The starting design is an antibody Fv modelled against the helices of a DUF86 domain-containing protein.

Target: MRKEDVQSKLDIIPENLEKIEILRAKSFEEFTSDFRNIDSALHRFQTSIQALVDIGGYIIAWLGLRTPGTSGEVIDILVEHSLLKTEQRDRYVSMIQFRNRIVHFYNDIDLKILYRILQEELIDIRELYRTLIQIIEEHPE

Starting design: VH: EVQLVESGGGLVQPGGSLRLSCAASGFTFSIYMMSWVRQAPGKGLEWVSLIHNSRLIKYADSVKGRFIISRDNSKNTLYLQMNSLRAEDTAVYYCARNVLDLPMSVWGQGTTVTVSS VL: DIQLTQSPSFLSASVGDRVTITCRASQGIYIYLAWYQQKPGKAPKLLIYGASNLLSGVPSRFSGSGSGTEFKLTISSLQPEDFATYYCQQDIPPVPHTFGQGTRLEIK

The predicted pose of the binder on its target:
Amino acid sequence: MRKEDVQSKLDIIPENLEKIEILRAKSFEEFTSDFRNIDSALHRFQTSIQALVDIGGYIIAWLGLRTPGTSGEVIDILVEHSLLKTEQRDRYVSMIQFRNRIVHFYNDIDLKILYRILQEELIDIRELYRTLIQIIEEHPE
Amino acid sequence: EVQLVESGGGLVQPGGSLRLSCAASGFTFSIYMMSWVRQAPGKGLEWVSLIHNSRLIKYADSVKGRFIISRDNSKNTLYLQMNSLRAEDTAVYYCARNVLDLPMSVWGQGTTVTVSS
Amino acid sequence: DIQLTQSPSFLSASVGDRVTITCRASQGIYIYLAWYQQKPGKAPKLLIYGASNLLSGVPSRFSGSGSGTEFKLTISSLQPEDFATYYCQQDIPPVPHTFGQGTRLEIK
């Protein structure tokens, strides 16, 4: 796996999380008062989760593992090979399902649910990112 | 072996400038956030600055506007340009490696900056 | 900015003692709290991240607990090598990382 091929994907997550934390600091009323806050949150969740899936896919291909048929299967394959813990599987699959809802139902996202995700569920992005970094470092080119 | 080595410390007069360097080895430098942390003689730790890339840089209020953090990923090197130095900037300066919410797991041994007439 | 206050600032204890150091945050930081050990003339060493996760290679006599605004570091049975200064640190983006003032643990 070339570091060059994954560097741009790896950069997306820290940059987005910094912006998401600015949005998380807002009250619900403040967050929903400006469409730019909502659009930024949706965009940064979508692109962060997609970057994590893409990095997982690169790792799978580099290690010569079976090809995932779906984004959620990226998580399953990593769990199968003990690169992710079984206990983490459902949280990460749910995160990918949320990204799919953003892509397909952008204008229908419940703002109370979005705000709850913003307040409570960033940990999953951080944990998966950290784990992917560790896998990359343990499997050098 | 994962290693960080600081250099460039020394004695400097108030109002002066100094540039610190931190050479990294044994890991993929470009994918980590990097921090500077300082410790004044007999005092506790004070975080100074953090960099991921040109779009993600942070400073402690005490150094904002005076210090400039930068990195050169092609040379595996972190820098801290310190301008308008004050006596309270006297400290051992450490560089450290970060991953998002994972705190600084790898530290250098430090370089001493003394700001004195 | 988030202030972290450690208590006690200084602690005298004997080998074999159980020791607890407390870190309080001025506002909620969920579990984004780390503990470091520092010996004189040395760089700090990370012990615990995410309030309770031991870093690989750290002895199991160290444990961390807490969430929100109150966190504790516990050493279940002090060893001679544990006499050092201990710092807590919050590391939640985007706020600046801050350290507690430190707790110096000395031999009685």

Numbering is sequential along each chain. Binder residues are marked HC (heavy chain) or LC (light chain); unmarked residues belong to the target. All structures and effects on binding here are computed, not measured.

CDR-H1 reaches from Gln7 to Glu137, CDR-H2 surrounds Pro14 and its acidic neighbours, and CDR-H3 lies against Arg126, Tyr129 and Arg130. The light chain meets Glu21, Arg24 and Arg126. Each candidate is built from and compared with the incumbent, the best design so far.

## Candidate 1

Q: HC Met33 touches Pro14, and HC Leu100 touches Pro14, Leu17, Arg126 and Tyr129. What follows from changing HC methionine 33 to phenylalanine and HC leucine 100 to isoleucine?

A: Predicted affinity decreases sharply. Both positions keep their partners and HC Ile100 adds Ile13, so the contacts do not explain the loss.

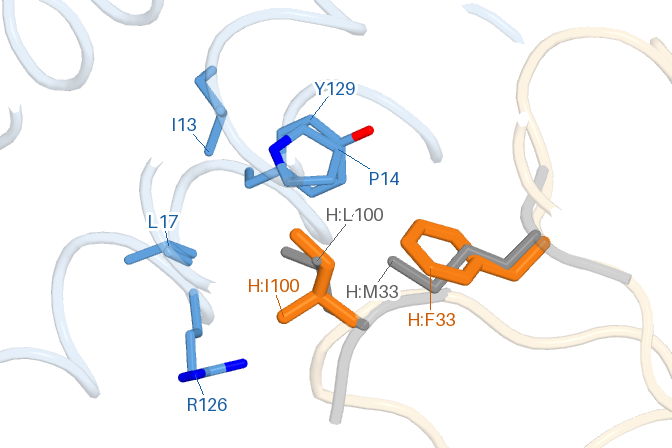
HC leucine 100 to isoleucine and HC methionine 33 to phenylalanine near Pro14 and Tyr129, with old side chains gray, new ones orange and target residues blue. These views use one predicted model apiece and draw its polar contacts as dashes; the description keeps to bonds found in a majority of the models.

## Candidate 2

Q: HC His52 hydrogen-bonds to Asp11 and touches Pro14; LC Ile92 meets Arg24, and LC Pro93 meets Glu21. What about HC histidine 52 to phenylalanine, LC isoleucine 92 to phenylalanine and LC proline 93 to leucine?

A: The set is predicted to boost binding and becomes the incumbent. HC Phe52 rests against Asp11 and Pro14, LC Phe92 against Glu21, and LC Leu93 against Leu17. Added nonpolar contact may outweigh the lost hydrogen bond, though no substitution is isolated.

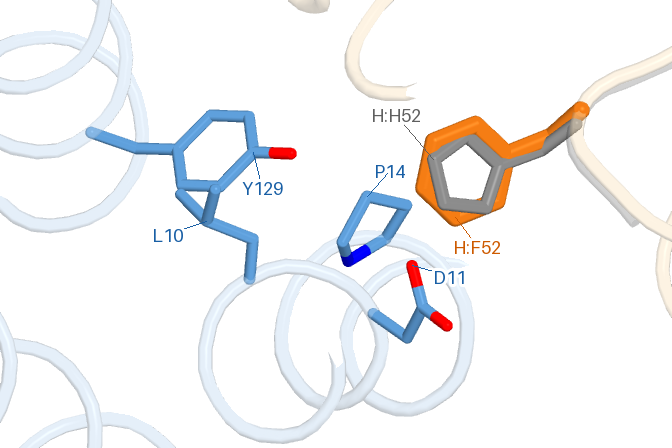
HC histidine 52 to phenylalanine beside Leu10, Asp11 and Pro14.

## Candidate 3

Q: HC Tyr32 touches Ile133 and hydrogen-bonds to Glu137; HC Leu56 touches Pro14 and Glu18, and LC Pro94 touches Glu21. How do HC tyrosine 32 to phenylalanine, HC leucine 56 to phenylalanine and LC proline 94 to serine fare?

A: Predicted affinity increases, and all three carry forward. HC Phe32 loses only the hydrogen bond, HC Phe56 adds Glu15, and LC Ser94 touches Ile22 and bonds to Glu21 through backbone and side chain. Serine offers an amide hydrogen and a hydroxyl that proline lacks, which plausibly suits this carboxylate.

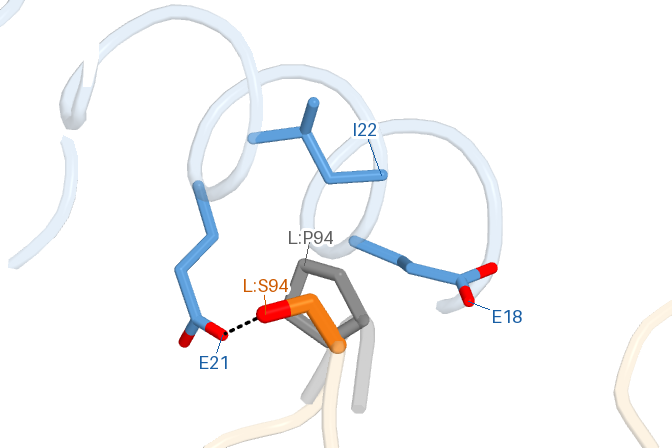
LC proline 94 to serine beside Glu21 and Ile22.

## Candidate 4

Q: HC Ser30 hydrogen-bonds to Gln7, and HC Phe32 lies against Ile133 and Glu137. What comes of HC serine 30 to threonine and HC phenylalanine 32 to tyrosine?

A: The pair is predicted to be neutral, and the incumbent stays. Threonine keeps the Gln7 bonds and tyrosine regains its bond to Glu137, which apparently adds little.

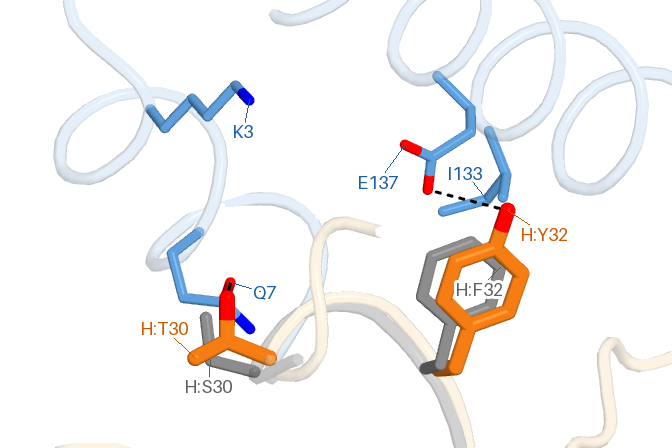
HC phenylalanine 32 to tyrosine and HC serine 30 to threonine near Glu137 and Gln7.

## Candidate 5

Q: HC Leu100 contacts Arg126 and Tyr129, LC Tyr32 contacts Arg126, and LC Ser94 bonds to Glu21. What about HC leucine 100 to asparagine, LC tyrosine 32 to arginine and LC serine 94 to aspartate?

A: By the model, this candidate is far less likely to bind. It cannot be placed reliably, so its contacts are unknown. Lost hydrophobic surface and like charges near Arg126 and Glu21 are possible causes.

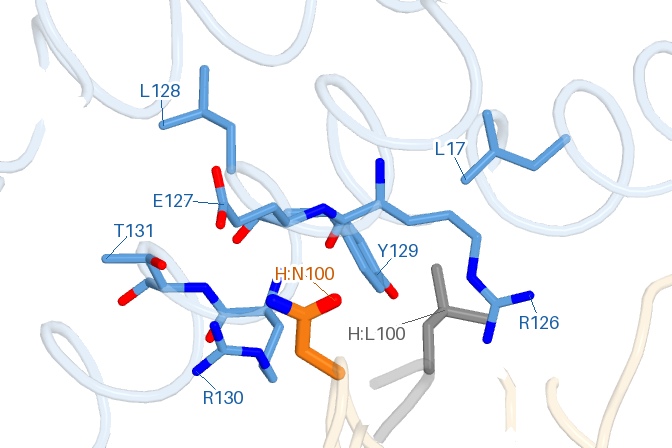
HC leucine 100 to asparagine, overlaid on the incumbent's pose near Arg126 and Tyr129.

## Candidate 6

Q: HC Asp101 forms a salt bridge with Arg126, touches Arg130 and bonds to the Glu127 backbone; LC Phe92 touches Glu21. What follows from HC aspartate 101 to glycine and LC phenylalanine 92 to leucine?

A: The pair is predicted to be beneficial and is kept. HC Gly101 only grazes the arginines, while LC Leu92 retains Glu21. Glycine may let the loop settle, since HC Leu100 regains contact with Pro14, but either substitution could be responsible.

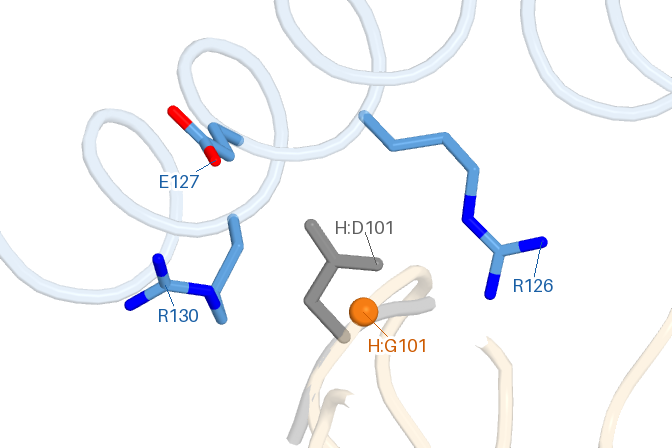
HC aspartate 101 to glycine beside Arg126, Glu127 and Arg130.

## Candidate 7

Q: HC Gly101 skims Arg126 and Arg130, HC Leu102 touches Arg130, and LC Leu93 contacts Leu17, Glu18 and Glu21. How do HC glycine 101 to glutamine, HC leucine 102 to isoleucine and LC leucine 93 to glutamate fare?

A: They are predicted to diminish binding greatly. HC Gln101 finds no lasting partner, and HC Ile102 scarcely reaches Arg130. LC Glu93 pairs with Arg126 but leaves Leu17 and sits near Glu21, so repulsion and lost packing probably outweigh the salt bridge.

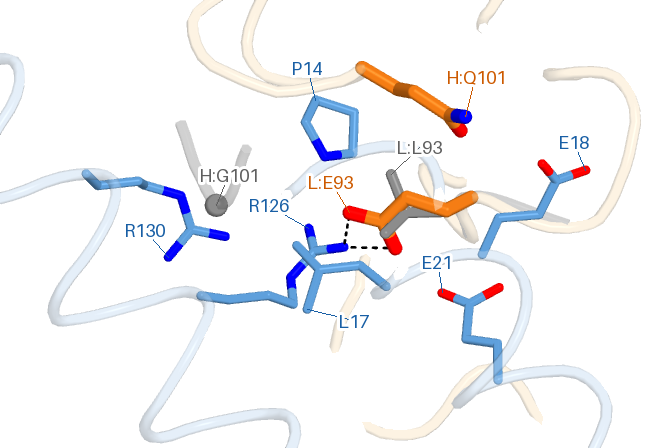
LC leucine 93 to glutamate and HC glycine 101 to glutamine near Glu21 and Arg126.

## Candidate 8

Q: HC Met33 touches Pro14, and LC Ser94 bonds to Glu21. What about HC methionine 33 to valine and LC serine 94 to glutamate?

A: The result is far inferior by the score. The shorter valine loses Pro14, and LC Glu94 replaces the hydroxyl bond with a negative charge beside Glu21. Both plausibly contribute.

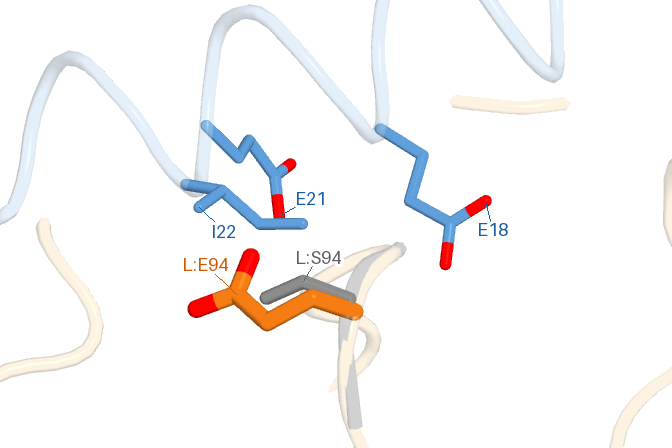
LC serine 94 to glutamate beside Glu18, Glu21 and Ile22.

## Candidate 9

Q: HC Ser30 bonds to Gln7, HC Leu100 touches Pro14 and Tyr129, and LC Ser94 bonds to Glu21. What comes of HC serine 30 to glutamine, HC leucine 100 to tryptophan and LC serine 94 to lysine?

A: Predicted affinity decreases steeply. Both serines' side-chain bonds disappear, HC Trp100 trades Pro14 for Leu17 and Arg126, and the antibody moves on the target. The larger residues may not fit the earlier arrangement.

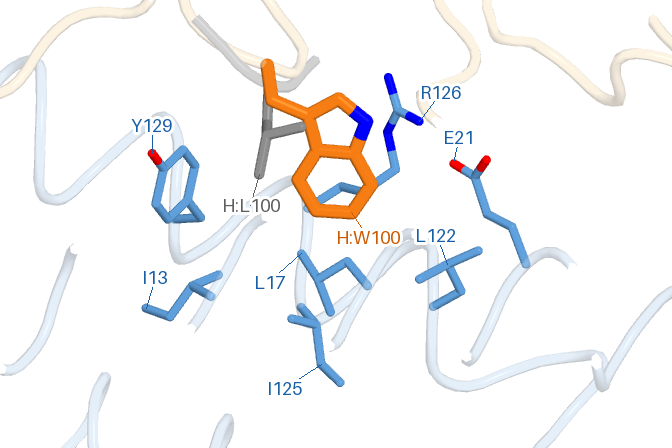
HC leucine 100 to tryptophan among Leu17, Arg126 and Tyr129.

## Candidate 10

Q: HC Phe32 lies against Ile133 and Glu137, while HC Gly101 brushes Arg126 and Arg130. What follows from HC phenylalanine 32 to glutamate and HC glycine 101 to leucine?

A: The pair is predicted to be strongly deleterious. HC Glu32 loses the ring's packing and brings like charge to Glu137. HC Leu101 contacts Ile123, Arg126, Glu127 and Arg130, yet HC Val99 loses Tyr129 and Ile133, suggesting a displaced loop.

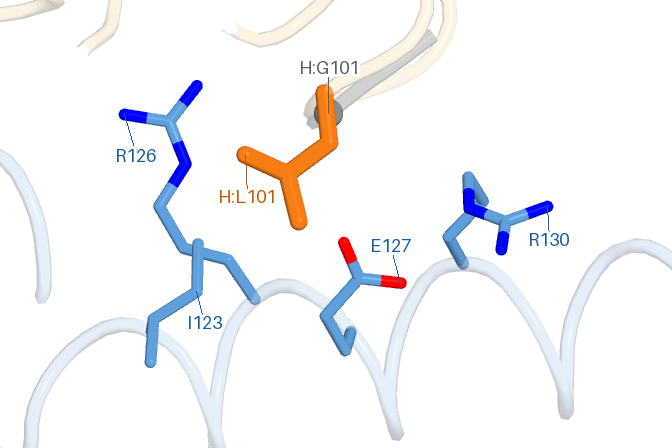
HC glycine 101 to leucine among Ile123, Arg126, Glu127 and Arg130.

## Candidate 11

Q: HC Ser30 bonds to Gln7, and HC Arg55 forms a salt bridge with Glu15. What about HC serine 30 to lysine and HC arginine 55 to lysine?

A: Predicted affinity is about unchanged, so neither is kept. HC Lys30 retains the backbone bond to Gln7, while HC Lys55 has no consistent contact. The hydroxyl and salt bridge both seem dispensable.

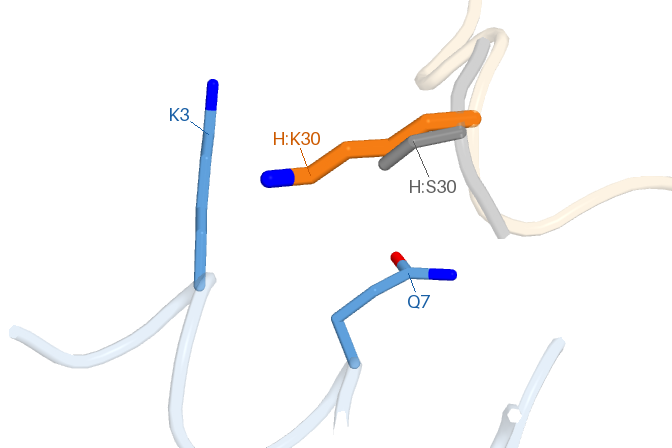
HC serine 30 to lysine beside Lys3 and Gln7.

## Candidate 12

Q: HC Met33 touches Pro14, and HC Phe52 touches Leu10, Asp11 and Pro14. How do HC methionine 33 to phenylalanine and HC phenylalanine 52 to tyrosine fare?

A: The candidate is comparable by the score, and the incumbent remains. Both rings contact Pro14, and HC Tyr52 trades Leu10 for hydrogen bonds to Gln7 and Asp11. Tolerance of HC Phe33 here points to HC Ile100 as the likelier problem in candidate 1.

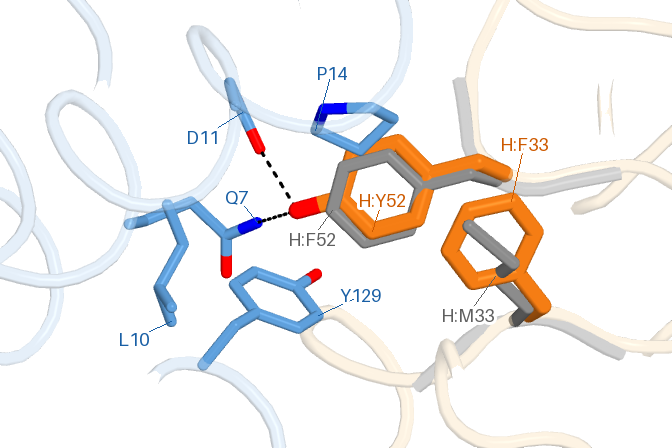
HC phenylalanine 52 to tyrosine and HC methionine 33 to phenylalanine near Asp11 and Pro14.

## Candidate 13

Q: HC Ser30 bonds to Gln7; LC Leu93 and LC Ser94 bond to Glu21 and touch Leu17 and Ile22, respectively. What comes of HC serine 30 to tyrosine, LC leucine 93 to isoleucine and LC serine 94 to leucine?

A: They are predicted to diminish binding. HC Tyr30 leans on Lys3 and Gln7, and both LC residues on Glu18 and Glu21, but all three lose their hydrogen bonds. Packing seems a poor replacement at these polar sites.

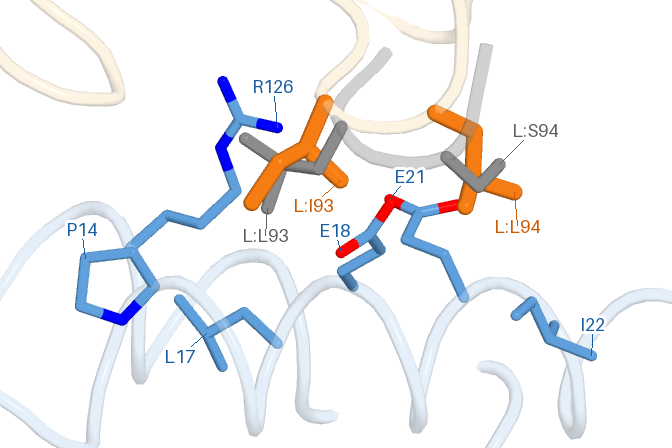
LC leucine 93 to isoleucine and LC serine 94 to leucine near Glu18 and Glu21.

## Candidate 14

Q: HC Thr28 touches Lys3 and hydrogen-bonds to Glu137; HC Phe32 covers Ile133 and Glu137. What about HC threonine 28 to aspartate and HC phenylalanine 32 to serine?

A: Predicted affinity decreases. HC Asp28 pairs with Lys3 and HC Arg97 with Glu137, but these salt bridges apparently cannot replace threonine's bonds and the packing lost with the small HC Ser32.

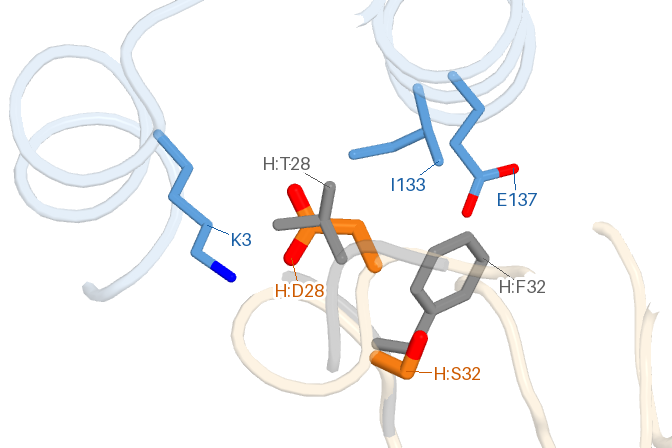
HC threonine 28 to aspartate and HC phenylalanine 32 to serine near Lys3 and Glu137.

## Candidate 15

Q: HC Met33 touches Pro14, and HC Val99 touches Tyr129, Arg130 and Ile133. What follows from HC methionine 33 to tryptophan and HC valine 99 to tyrosine?

A: This candidate is less likely to bind, by the model. HC Trp33 adds a hydrogen bond to Tyr129, but HC Tyr99 loses that residue and HC Leu100 leaves Pro14. The two large rings may crowd this patch.

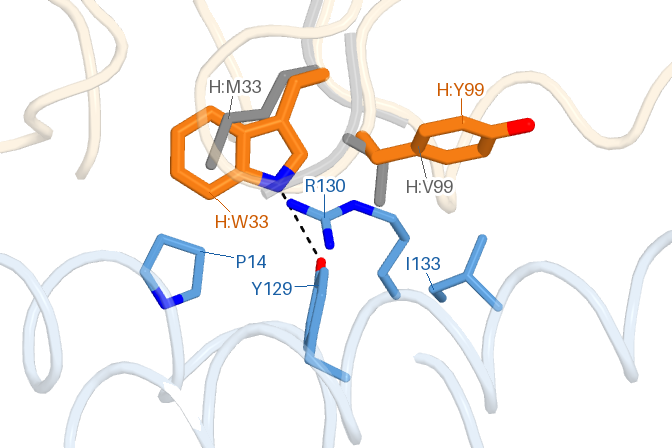
HC valine 99 to tyrosine and HC methionine 33 to tryptophan near Pro14 and Tyr129.

## Candidate 16

Q: HC Phe56 covers Pro14, Glu15 and Glu18, HC Leu102 touches Arg130, and LC Asp91 pairs with Arg126. How do HC phenylalanine 56 to proline, HC leucine 102 to isoleucine and LC aspartate 91 to lysine fare?

A: The set is predicted to be highly deleterious. HC Ile102 keeps Arg130, but HC Pro56 merely grazes Glu18, and LC Lys91 has only a backbone bond to Arg126. Lost ring packing and the reversed charge are likely causes.

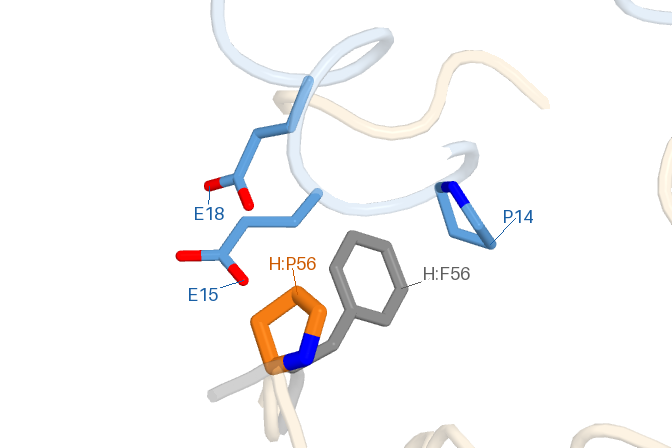
HC phenylalanine 56 to proline beside Pro14, Glu15 and Glu18.

## Candidate 17

Q: HC Thr28 touches Lys3 and bonds to Glu137, while LC Tyr30 hardly reaches Arg24. What about HC threonine 28 to aspartate and LC tyrosine 30 to tryptophan?

A: The pair is inferior by the score. LC Trp30 contacts Glu21, Arg24 and Ala25, but HC Asp28 loses the Glu137 bonds. Candidate 14 shares that loss, making aspartate the likelier cause.

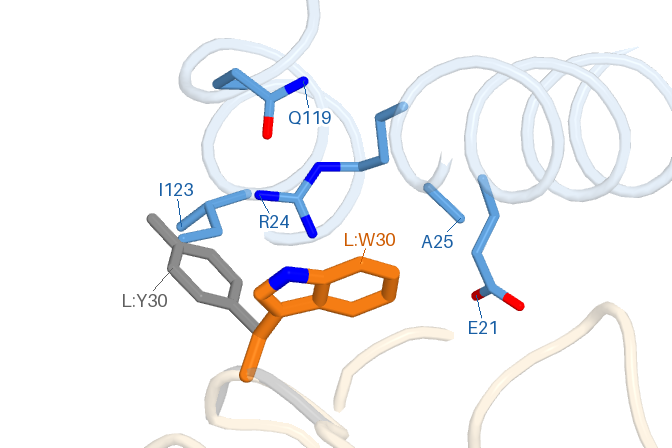
LC tyrosine 30 to tryptophan beside Glu21, Arg24 and Ala25.

## What the target wants

The overall best is candidate 6, which includes the substitutions of candidates 2 and 3. Its predicted affinity is far above that of the start, and its interface is modelled with confidence.

Final design: VH: EVQLVESGGGLVQPGGSLRLSCAASGFTFSIFMMSWVRQAPGKGLEWVSLIFNSRFIKYADSVKGRFIISRDNSKNTLYLQMNSLRAEDTAVYYCARNVLGLPMSVWGQGTTVTVSS VL: DIQLTQSPSFLSASVGDRVTITCRASQGIYIYLAWYQQKPGKAPKLLIYGASNLLSGVPSRFSGSGSGTEFKLTISSLQPEDFATYYCQQDLLSVPHTFGQGTRLEIK

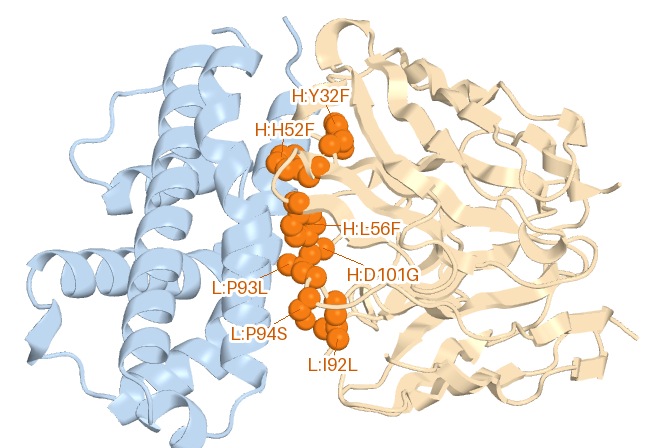
The final complex, with the target pale blue, the binder pale orange and side chains that differ from the start as orange spheres.

The predictions favor nonpolar cover over Leu10, Pro14, Leu17, Tyr129 and Ile133: aromatic rings at HC 32, 52 and 56, methionine or perhaps phenylalanine at HC 33, valine at HC 99, and leucine at HC 100 and LC 93. Around this they favor small hydrogen-bond donors, HC Thr28 for Glu137 and LC Ser94 for Glu21, with LC Asp91 facing Arg126 and HC Gly101 and HC Leu102 near Arg130. HC 30 and HC 55 tolerate some variation.

Because the substitutions come in groups, these preferences are inferences. The predictions argue against acidic side chains beside Glu21 or Glu137, extra bulk at HC 99 to 101, and stripping the rings from HC 32 or HC 56, even when new contacts appear elsewhere.